User: The target is dynein light chain from Tetrahymena thermophila: MSKEPAQQSAGKKPTIKLADMPEDMQQDAQSITLSAIEKYTNERDIAYQIKREFERKYLGNWHCVVGKQFSSYVTHEEGYFVQLSKGPLQILLFRC

The starting antibody Fv, numbered sequentially along each chain, is: VH: EVQLVESGAEVVKPGASVKMSCKASGYIFRLYAMHWIKQTPGQGLEWIGAISSYDGLTSYTQKFKVKATLTSDKSSSTAYMQLSSLTSEDSAVYFCARGEDFGEEESIYWGQGTSVTVSS VL: DIVMTQSPASLTVSLGQRATISCRASKSLDGLGDSLLHWYQQRPGQPPKLLIYLVSNRASGVPARFNGSGSGTDFTLNIHPVEEEDAATYYCQHQHSAPITFGSGTKLEIK

The predicted pose of the binder on its target:
């Protein structure tokens, strides 16, 4: 069997590490990130799913980076930036 | 339950403008984009554009960039579309639709449609 | 703009038989994840209703007799067995890139 039932894979929501983003959008980022991590294991697919969901909901050009260890320096629209963590993964999500 | 209720049918003269509304309920309005779709009898569906209910950012099909203007009002959870310089080609049913959420809801919600008839 | 070409434009099928509707995109809808290709059902006097999303996933409440498949530029909706309530117009739609476009529609009639 390749995977356990979905109820067993449910985990704590991702932790906000750094945000320039309204609280309701931060909660959306946490929810969408958790769903993406539960559905995909490949970091590129997780990033694509998060970016796609945010673009559907909020429009604009969103960018997402998912990895275990990275540094970043980006330009973003004021109010459209968040960094999350879930277990070993860091997630960077922003609009520019 | 998610509901999108559009304004009533319009019969208008060529050259006029019309503004229709789409009132949303049953979800957090600012967290979902609103899309507008035109349907002409026997011709099918055309995507007009979408508006972010969060900050008003818009995206349009090129054909509609001059014809249509999308706005929204978070305080009333209502999206609006104005059509200008109406011609007989603008006679159609216009739908609003909420953008989808693949994770939780496996459906896209549509309004009932606003019929616009342009007659001389 | 990606042009979505549906065939046939209309289709008459006997109750209990198979209906097959084709949708072809003018450009590949392949990407890193699932193709953003959806099917809608529209009964007369009603708004469209999402039927199939991401090529092959049935929307909530959609019976198992509806099946989507395909990749690249070629996609298919199959209905088997066809029931009286399936009389409607069916549209494919992509979200691969802006602008979103729809197929021209296929009217299904049951005899």
């Amino acid at each position: 069997m390749s995977k356990e039932p979905a109820q067993q894979s449910a985990g704590k929501k991702p932790t906000i590490k750094l945000a320039d983003m309204p609280e309701d959008m931060q909660q959306d980022a946490q929810s969408i990130t958790l769903s993406a991590i539960e559905k995909y294991t490949n970091e590129r697919d997780i990033a694509y799913q998060i970016k796609r969901e945010f673009e559907r909901k909020y429009l604009g050009n969103w960018h997402c980076v998912v990895g275990k260890q990275f540094s970043s320096y980006v330009t973003h629209e004021e109010g459209y930036f968040v960094q999350l963590s879930k277990g070993p993964l860091q997630i960077l999500l922003f609009r520019c | 339950e998610v509901q999108l209720v559009e304004s009533g049918a319009e019969v208008v003269k060529p050259g006029a403008s019309v503004k229709m509304s789409c009132k949303a309920s049953g979800y957090i309005f600012r967290l979902y984009a609103m899309h507008w779709i035109k349907q002409t009898p026997g011709q099918g569906l055309e995507w007009i554009g979408a508006i972010s209910s969060y900050d008003g950012l818009t995206s349009y099909t090129q054909k509609f960039k001059v014809k249509a203007t999308l706005t929204s009002d978070k305080s009333s959870s209502t999206a609006y579309m104005q059509l200008s310089s109406l011609t007989s080609e603008d006679s159609a049913v216009y739908f609003c639709a909420r953008g989808e959420d693949f994770g939780e809801e496996e459906s896209i919600y549509w309004g009932q449609g606003t019929s616009v008839t342009v007659s001389s | 703009d990606i042009v979505m070409t549906q065939s046939p434009a209309s289709l008459t099928v006997s109750l209990g038989q198979r209906a097959t509707i084709s949708c072809r995109a003018s450009k590949s809808l392949d990407g890193l994840g699932d193709s953003l290709l959806h099917w809608y059902q529209q009964r007369p006097g009603q708004p469209p209703k999402l039927l199939i999303y991401l090529v092959s996933n049935r929307a909530s409440g959609v019976p198992a007799r509806f099946n989507g498949s395909g990749s690249g530029t070629d996609f298919t909706l199959n209905i088997h067995p066809v029931e009286e309530e399936d009389a409607a117009t069916y549209y494919c739609q992509h979200q691969h890139s802006a602008p979103i476009t729809f197929g021209s529609g296929t009217k299904l009639e049951i005899k």

Expert: All structures and binding effects here are computed, and none has been tested experimentally.

User: What do heavy Y54H, heavy S107L and light L32I do?

Expert: This variant is predicted to bind much more weakly, so the start remains the working design. Heavy Tyr54 in CDR-H2 originally hydrogen-bonds to target Asp24 and rests against Pro22, Met25 and Tyr58. Light Leu32 meets target Arg44, while heavy Ser107 has no steady partner. The variant has no reliable pose, leaving the cause unclear.

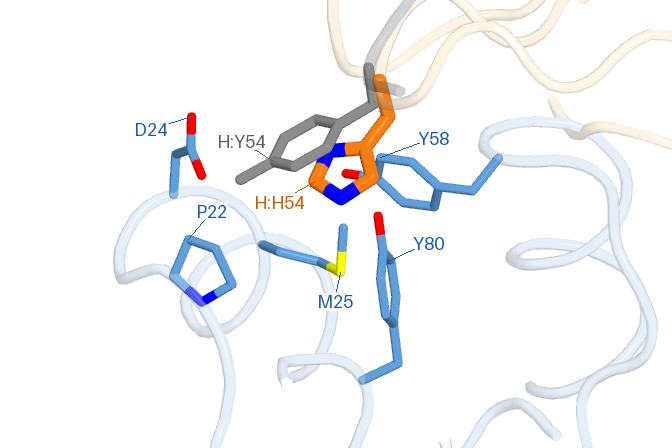
Heavy Y54H is overlaid on the earlier pose near target Asp24, Met25 and Tyr58, with the old side chain gray, the new orange and target residues blue. These views use one predicted model apiece and draw its polar contacts as dashes; the text follows the consensus of the predictions, so the two can differ.

User: What about heavy L31M, heavy Y54Q and light L36V?

Expert: Predicted binding is about the same, and the start stays. In CDR-H1, heavy Met31 keeps target Asp24 but trades Tyr58 for Asp28. Heavy Gln54 loses target Pro22 and the Asp24 hydrogen bond while retaining Met25 and Tyr58, suggesting that bond is dispensable. Light 36 remains peripheral.

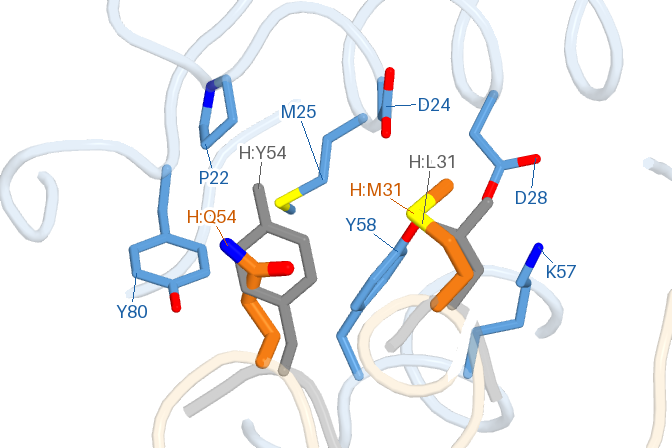
Heavy Y54Q and L31M are shown with target Asp24, Met25, Asp28 and Tyr58.

User: And heavy L31K with light L32K?

Expert: The pair is predicted to bind more tightly and becomes the working design. Where leucine lay against target Asp24 and Tyr58, heavy Lys31 forms a salt bridge with Asp28 and a backbone hydrogen bond to Lys57. A positive charge plausibly suits this acidic helix. In CDR-L1, light Lys32 adds target Tyr48, and light Asp34 pairs with target Lys39, although heavy Ser52 loses a hydrogen bond.

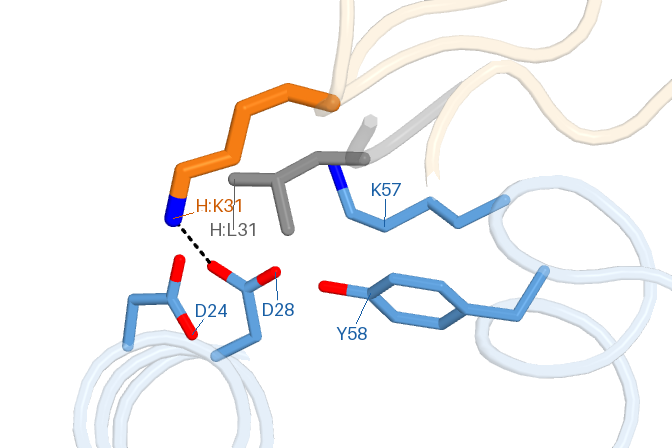
Heavy L31K is shown with target Asp24, Asp28, Lys57 and Tyr58.

User: How do heavy Y54F and D55E fare?

Expert: Much weaker binding is predicted, with no dependable pose, and both are dropped. Phenylalanine lacks the hydroxyl of heavy Tyr54. Heavy Asp55 hydrogen-bonds to target Tyr80 and pairs with Arg95, so the longer glutamate may fit poorly despite keeping the charge.

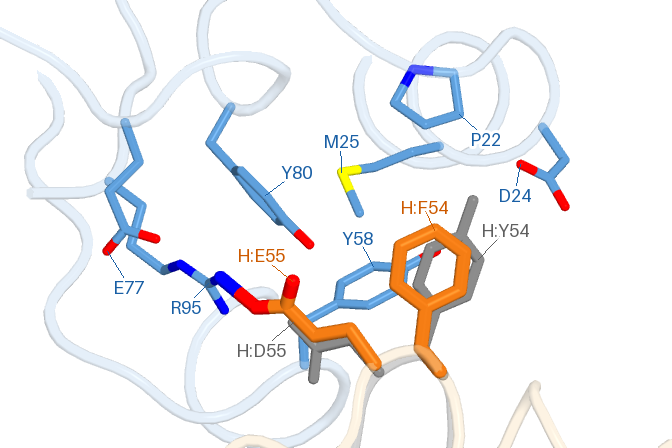
Heavy Y54F and D55E are shown with target Asp24, Tyr58, Tyr80 and Arg95.

User: What happens with heavy R30T, heavy D101R and light D34Q?

Expert: They are predicted to bind far more weakly and are discarded. Heavy Thr30 gives up arginine's salt bridge to target Asp24, and neutral light Gln34 loses the one to target Lys39. Heavy Lys31 also loses its bonds, while heavy Arg101 in CDR-H3 only grazes target Glu53. Lost charge pairing is a likely explanation.

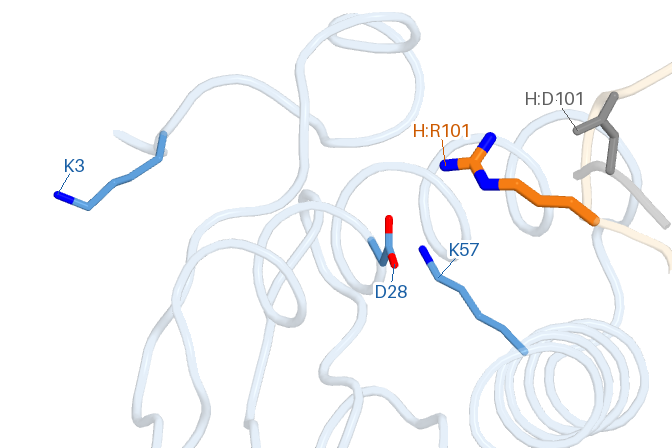
Heavy D101R is shown with target Asp28 and Lys57.

User: What about heavy K31I and L57A?

Expert: The working design stands, as this variant is predicted to bind much more weakly. Isoleucine cannot replace the salt bridge from heavy Lys31 to target Asp28, and alanine shortens heavy Leu57, which covers target Leu59. Either could matter, but the pose is too uncertain to tell.

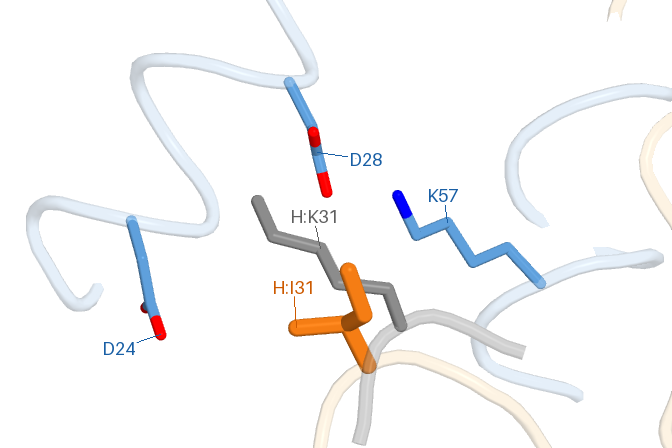
Heavy K31I is shown with target Asp24, Asp28 and Lys57.

User: And heavy F102I, heavy G103D and light K32I?

Expert: Predicted binding is essentially unchanged, so none is kept. Heavy 102 moves from target Ile32 to Glu53 and Arg56, while heavy 103 still just brushes target Ser35. Light Ile32 keeps target Tyr48 and exchanges Arg44 for Asp45. The salt bridge from light Asp34 disappears, perhaps offsetting any gain.

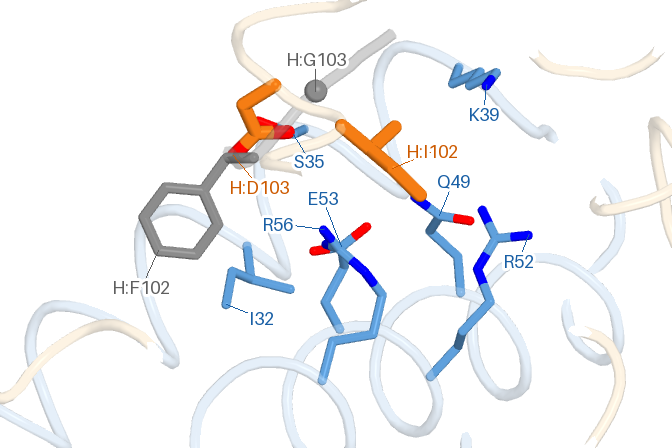
Heavy F102I and G103D are shown with target Ile32, Ser35, Glu53 and Arg56.

User: What do heavy Y54H, heavy E100G and light L36Y do?

Expert: Together they are predicted to bind more tightly, giving a new working design. The pose shifts. Heavy His54 keeps target Met25 and Tyr58, exchanging the Asp24 bond for contact with Tyr80. Light Tyr36 extends beyond target Arg52 to Arg56 and hydrogen-bonds to Glu53. These gains may outweigh the salt bridges lost at heavy 100 and 31. Y54H also appears in the first variant, so its companions or background evidently matter.

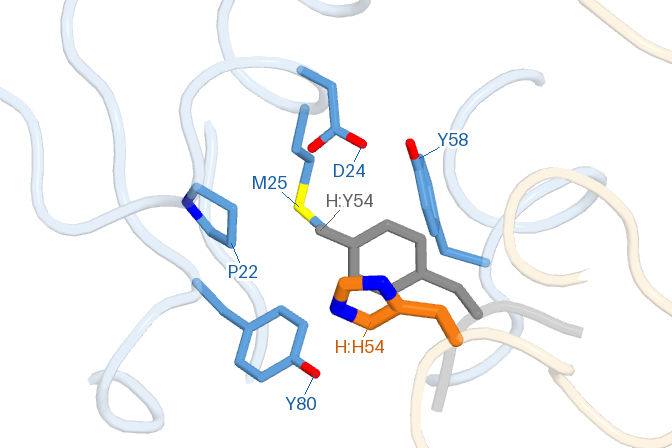
Heavy Y54H is shown with target Asp24, Met25, Tyr58 and Tyr80.

User: How about light K32I and Q95D?

Expert: Tighter binding is predicted, and both carry forward. Light Ile32 trades lysine's backbone bond to target Tyr40 for packing against Tyr40 and Tyr48, rings that suit a hydrophobic partner, while staying beside Asp45. In CDR-L3, light Gln95 lay against target Arg56, whereas Asp95 forms a salt bridge and backbone hydrogen bond with Arg52. Acid plausibly complements this basic patch, though neither mutation is tested alone.

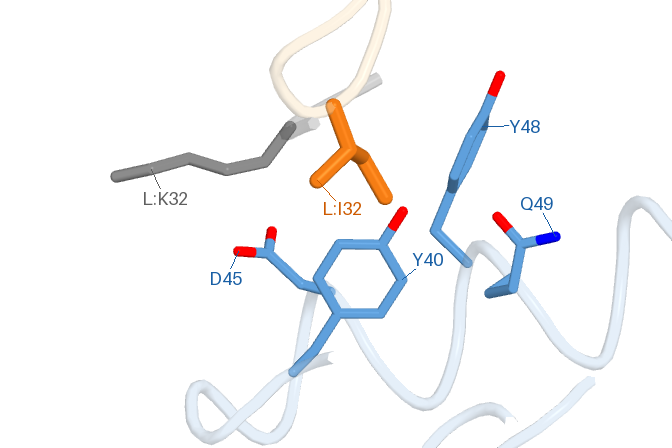
Light K32I is shown with target Tyr40, Asp45, Tyr48 and Gln49.

User: What follows from heavy H54V and T58L?

Expert: This variant is predicted to bind more weakly and is set aside. Heavy His54 touches target Met25 and Tyr58 and hydrogen-bonds to Tyr80, but valine retains only Tyr58, probably being too short. Heavy Leu58 loses threonine's faint contact with target Leu59.

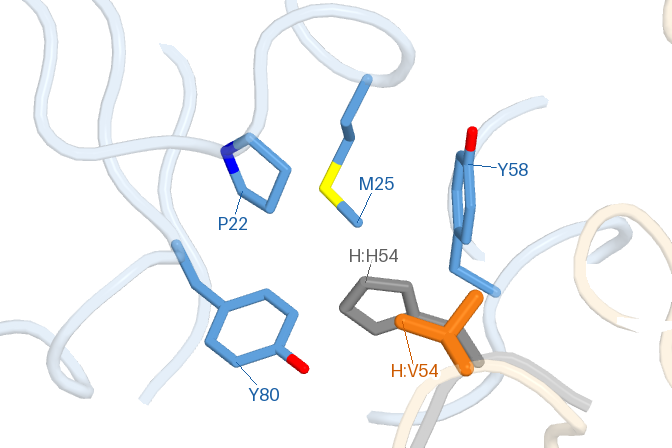
Heavy H54V is shown with target Met25, Tyr58 and Tyr80.

User: And heavy R30H with I51K?

Expert: Predicted binding is far weaker, so neither stays. Histidine, shorter and mostly neutral, loses the salt bridge from heavy Arg30 to target Asp24. Heavy 51 hardly meets target Leu59 either way, though lysine at this usually buried position could disturb the antibody itself.

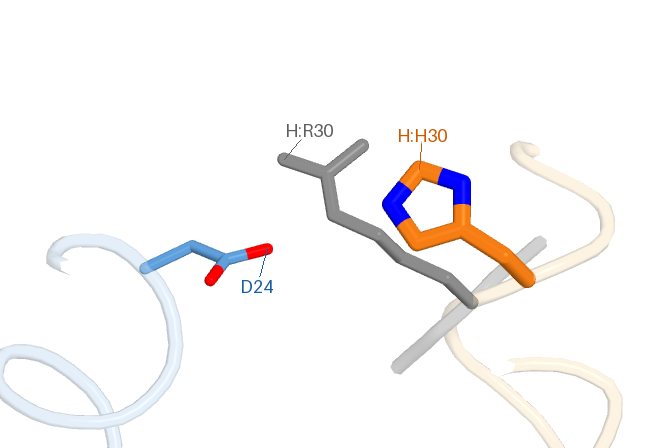
Heavy R30H is shown with target Asp24.

User: What about heavy S52I and F102Y?

Expert: These are predicted to bind much more weakly and are not kept. Heavy Ile52 retains target Tyr58 and Leu59, but its bulk may crowd heavy His54, which loses Tyr58. Heavy Tyr102 keeps target Ser35 and gains Ile32, while losing phenylalanine's contact and backbone bond with Glu53.

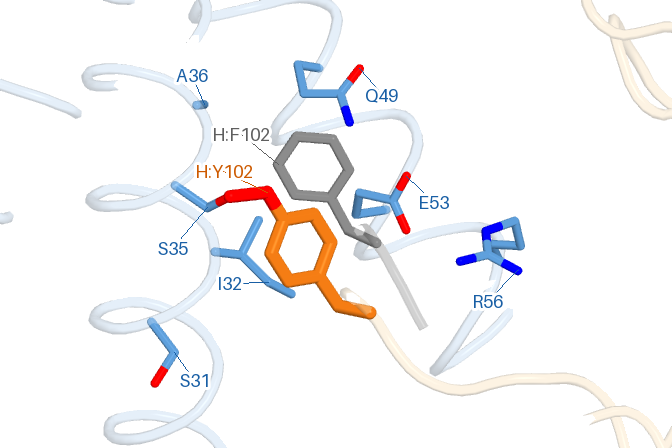
Heavy F102Y is shown with target Ile32, Ser35 and Glu53.

User: How do heavy F102I, light G31K and light D34E fare?

Expert: The combination is predicted to bind more tightly and becomes the working design. Heavy Ile102 leaves target Ser35 and nestles among Asp28, Ile32, Glu53, Phe54 and Lys57, a partly hydrophobic site that may suit its branched shape. Light Lys31 reaches target Tyr48, where glycine had no steady contact. Light Glu34 forms a salt bridge with target Lys39, which the shorter aspartate only skimmed. F102I also appears in a variant with unchanged predicted binding, so it cannot take sole credit.

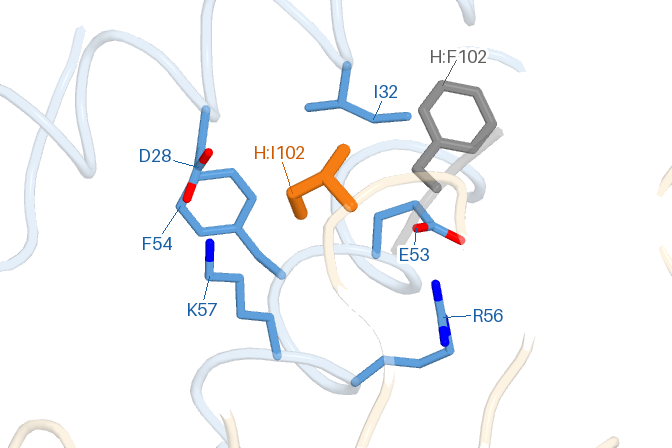
Heavy F102I is shown with the old binder overlaid on the new pose, near target Ile32, Glu53, Phe54 and Lys57.

User: What do heavy A33F, heavy A50D and light Y36L do?

Expert: They are predicted to bind far more weakly, without a trustworthy pose, and are dropped. Both heavy alanines sit against target Leu59, where a bulky ring or a charge may fit badly. Light Leu36 also removes the ring lying against target Arg52.

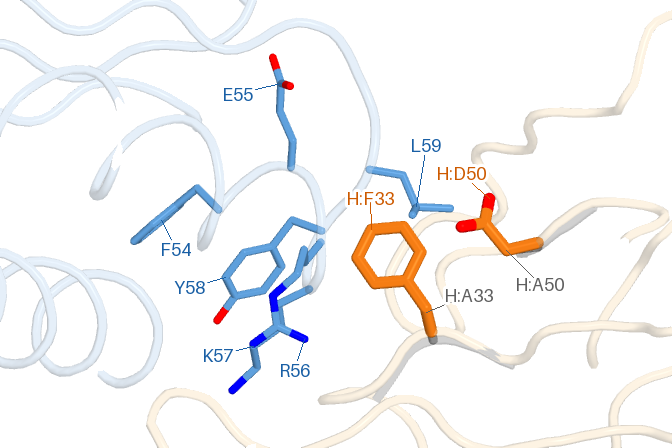
Heavy A33F and A50D are overlaid on the earlier pose near target Lys57, Tyr58 and Leu59.

User: And heavy R30I, heavy A50L and light D95E?

Expert: Much weaker binding is predicted, and the working design holds. With no reliable pose, the causes are conjecture. Heavy Ile30 cannot pair with target Asp24, heavy Leu50 may crowd target Leu59, and light Glu95 could overreach target Arg52.

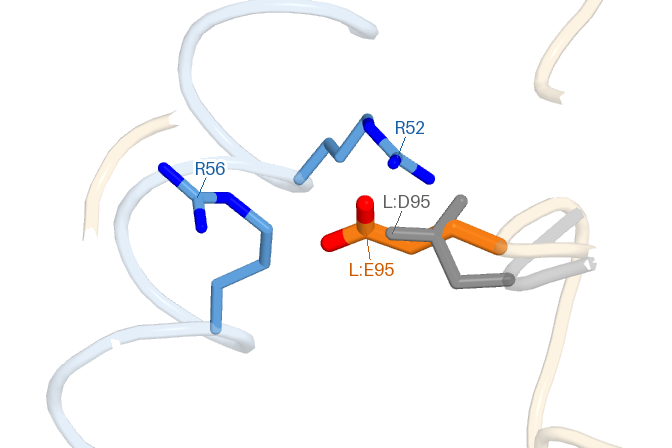
Light D95E is overlaid on the earlier pose near target Arg52 and Arg56.

User: Which design is best overall?

Expert: The working design is predicted to bind much more tightly than the start, with a confidently modeled interface. It carries heavy L31K, Y54H, E100G and F102I, and light G31K, L32I, D34E, L36Y and Q95D.

Its sequence is: VH: EVQLVESGAEVVKPGASVKMSCKASGYIFRKYAMHWIKQTPGQGLEWIGAISSHDGLTSYTQKFKVKATLTSDKSSSTAYMQLSSLTSEDSAVYFCARGGDIGEEESIYWGQGTSVTVSS VL: DIVMTQSPASLTVSLGQRATISCRASKSLDKIGESYLHWYQQRPGQPPKLLIYLVSNRASGVPARFNGSGSGTDFTLNIHPVEEEDAATYYCQHDHSAPITFGSGTKLEIK

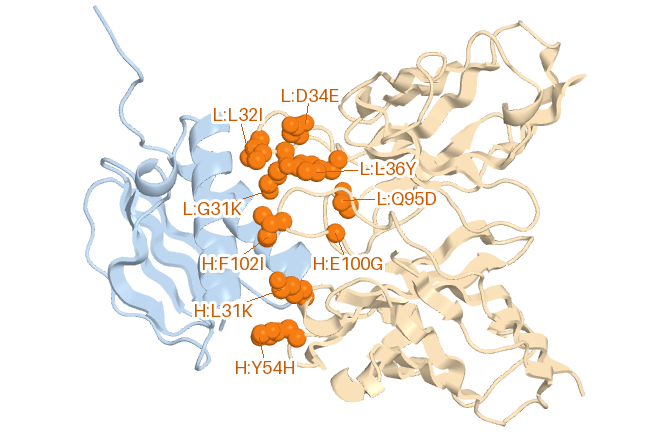
The final complex shows the target in pale blue, the binder in pale orange and side chains that differ from the start as orange spheres.

User: What does this target want from a binder?

Expert: The predictions favor matched charges: heavy Arg30 for target Asp24, heavy Asp55 for target Arg95, light Glu34 for target Lys39 and light Asp95 for target Arg52.

They also favor close packing. Heavy Ala33, Ala50, Ser52 and Leu57 surround target Leu59, and heavy 54 needs enough reach for target Met25 and Tyr58. Branched hydrophobic side chains suit heavy 102, near target Ile32 and Phe54, and light 32, near target Tyr40 and Tyr48. Light Tyr36 supplies a ring against target Arg52.

Because mutations come in groups, the cautions are inferences: avoid removing the charge at heavy 30, lengthening the acids at heavy 55 or light 95, and adding bulk or charge around target Leu59.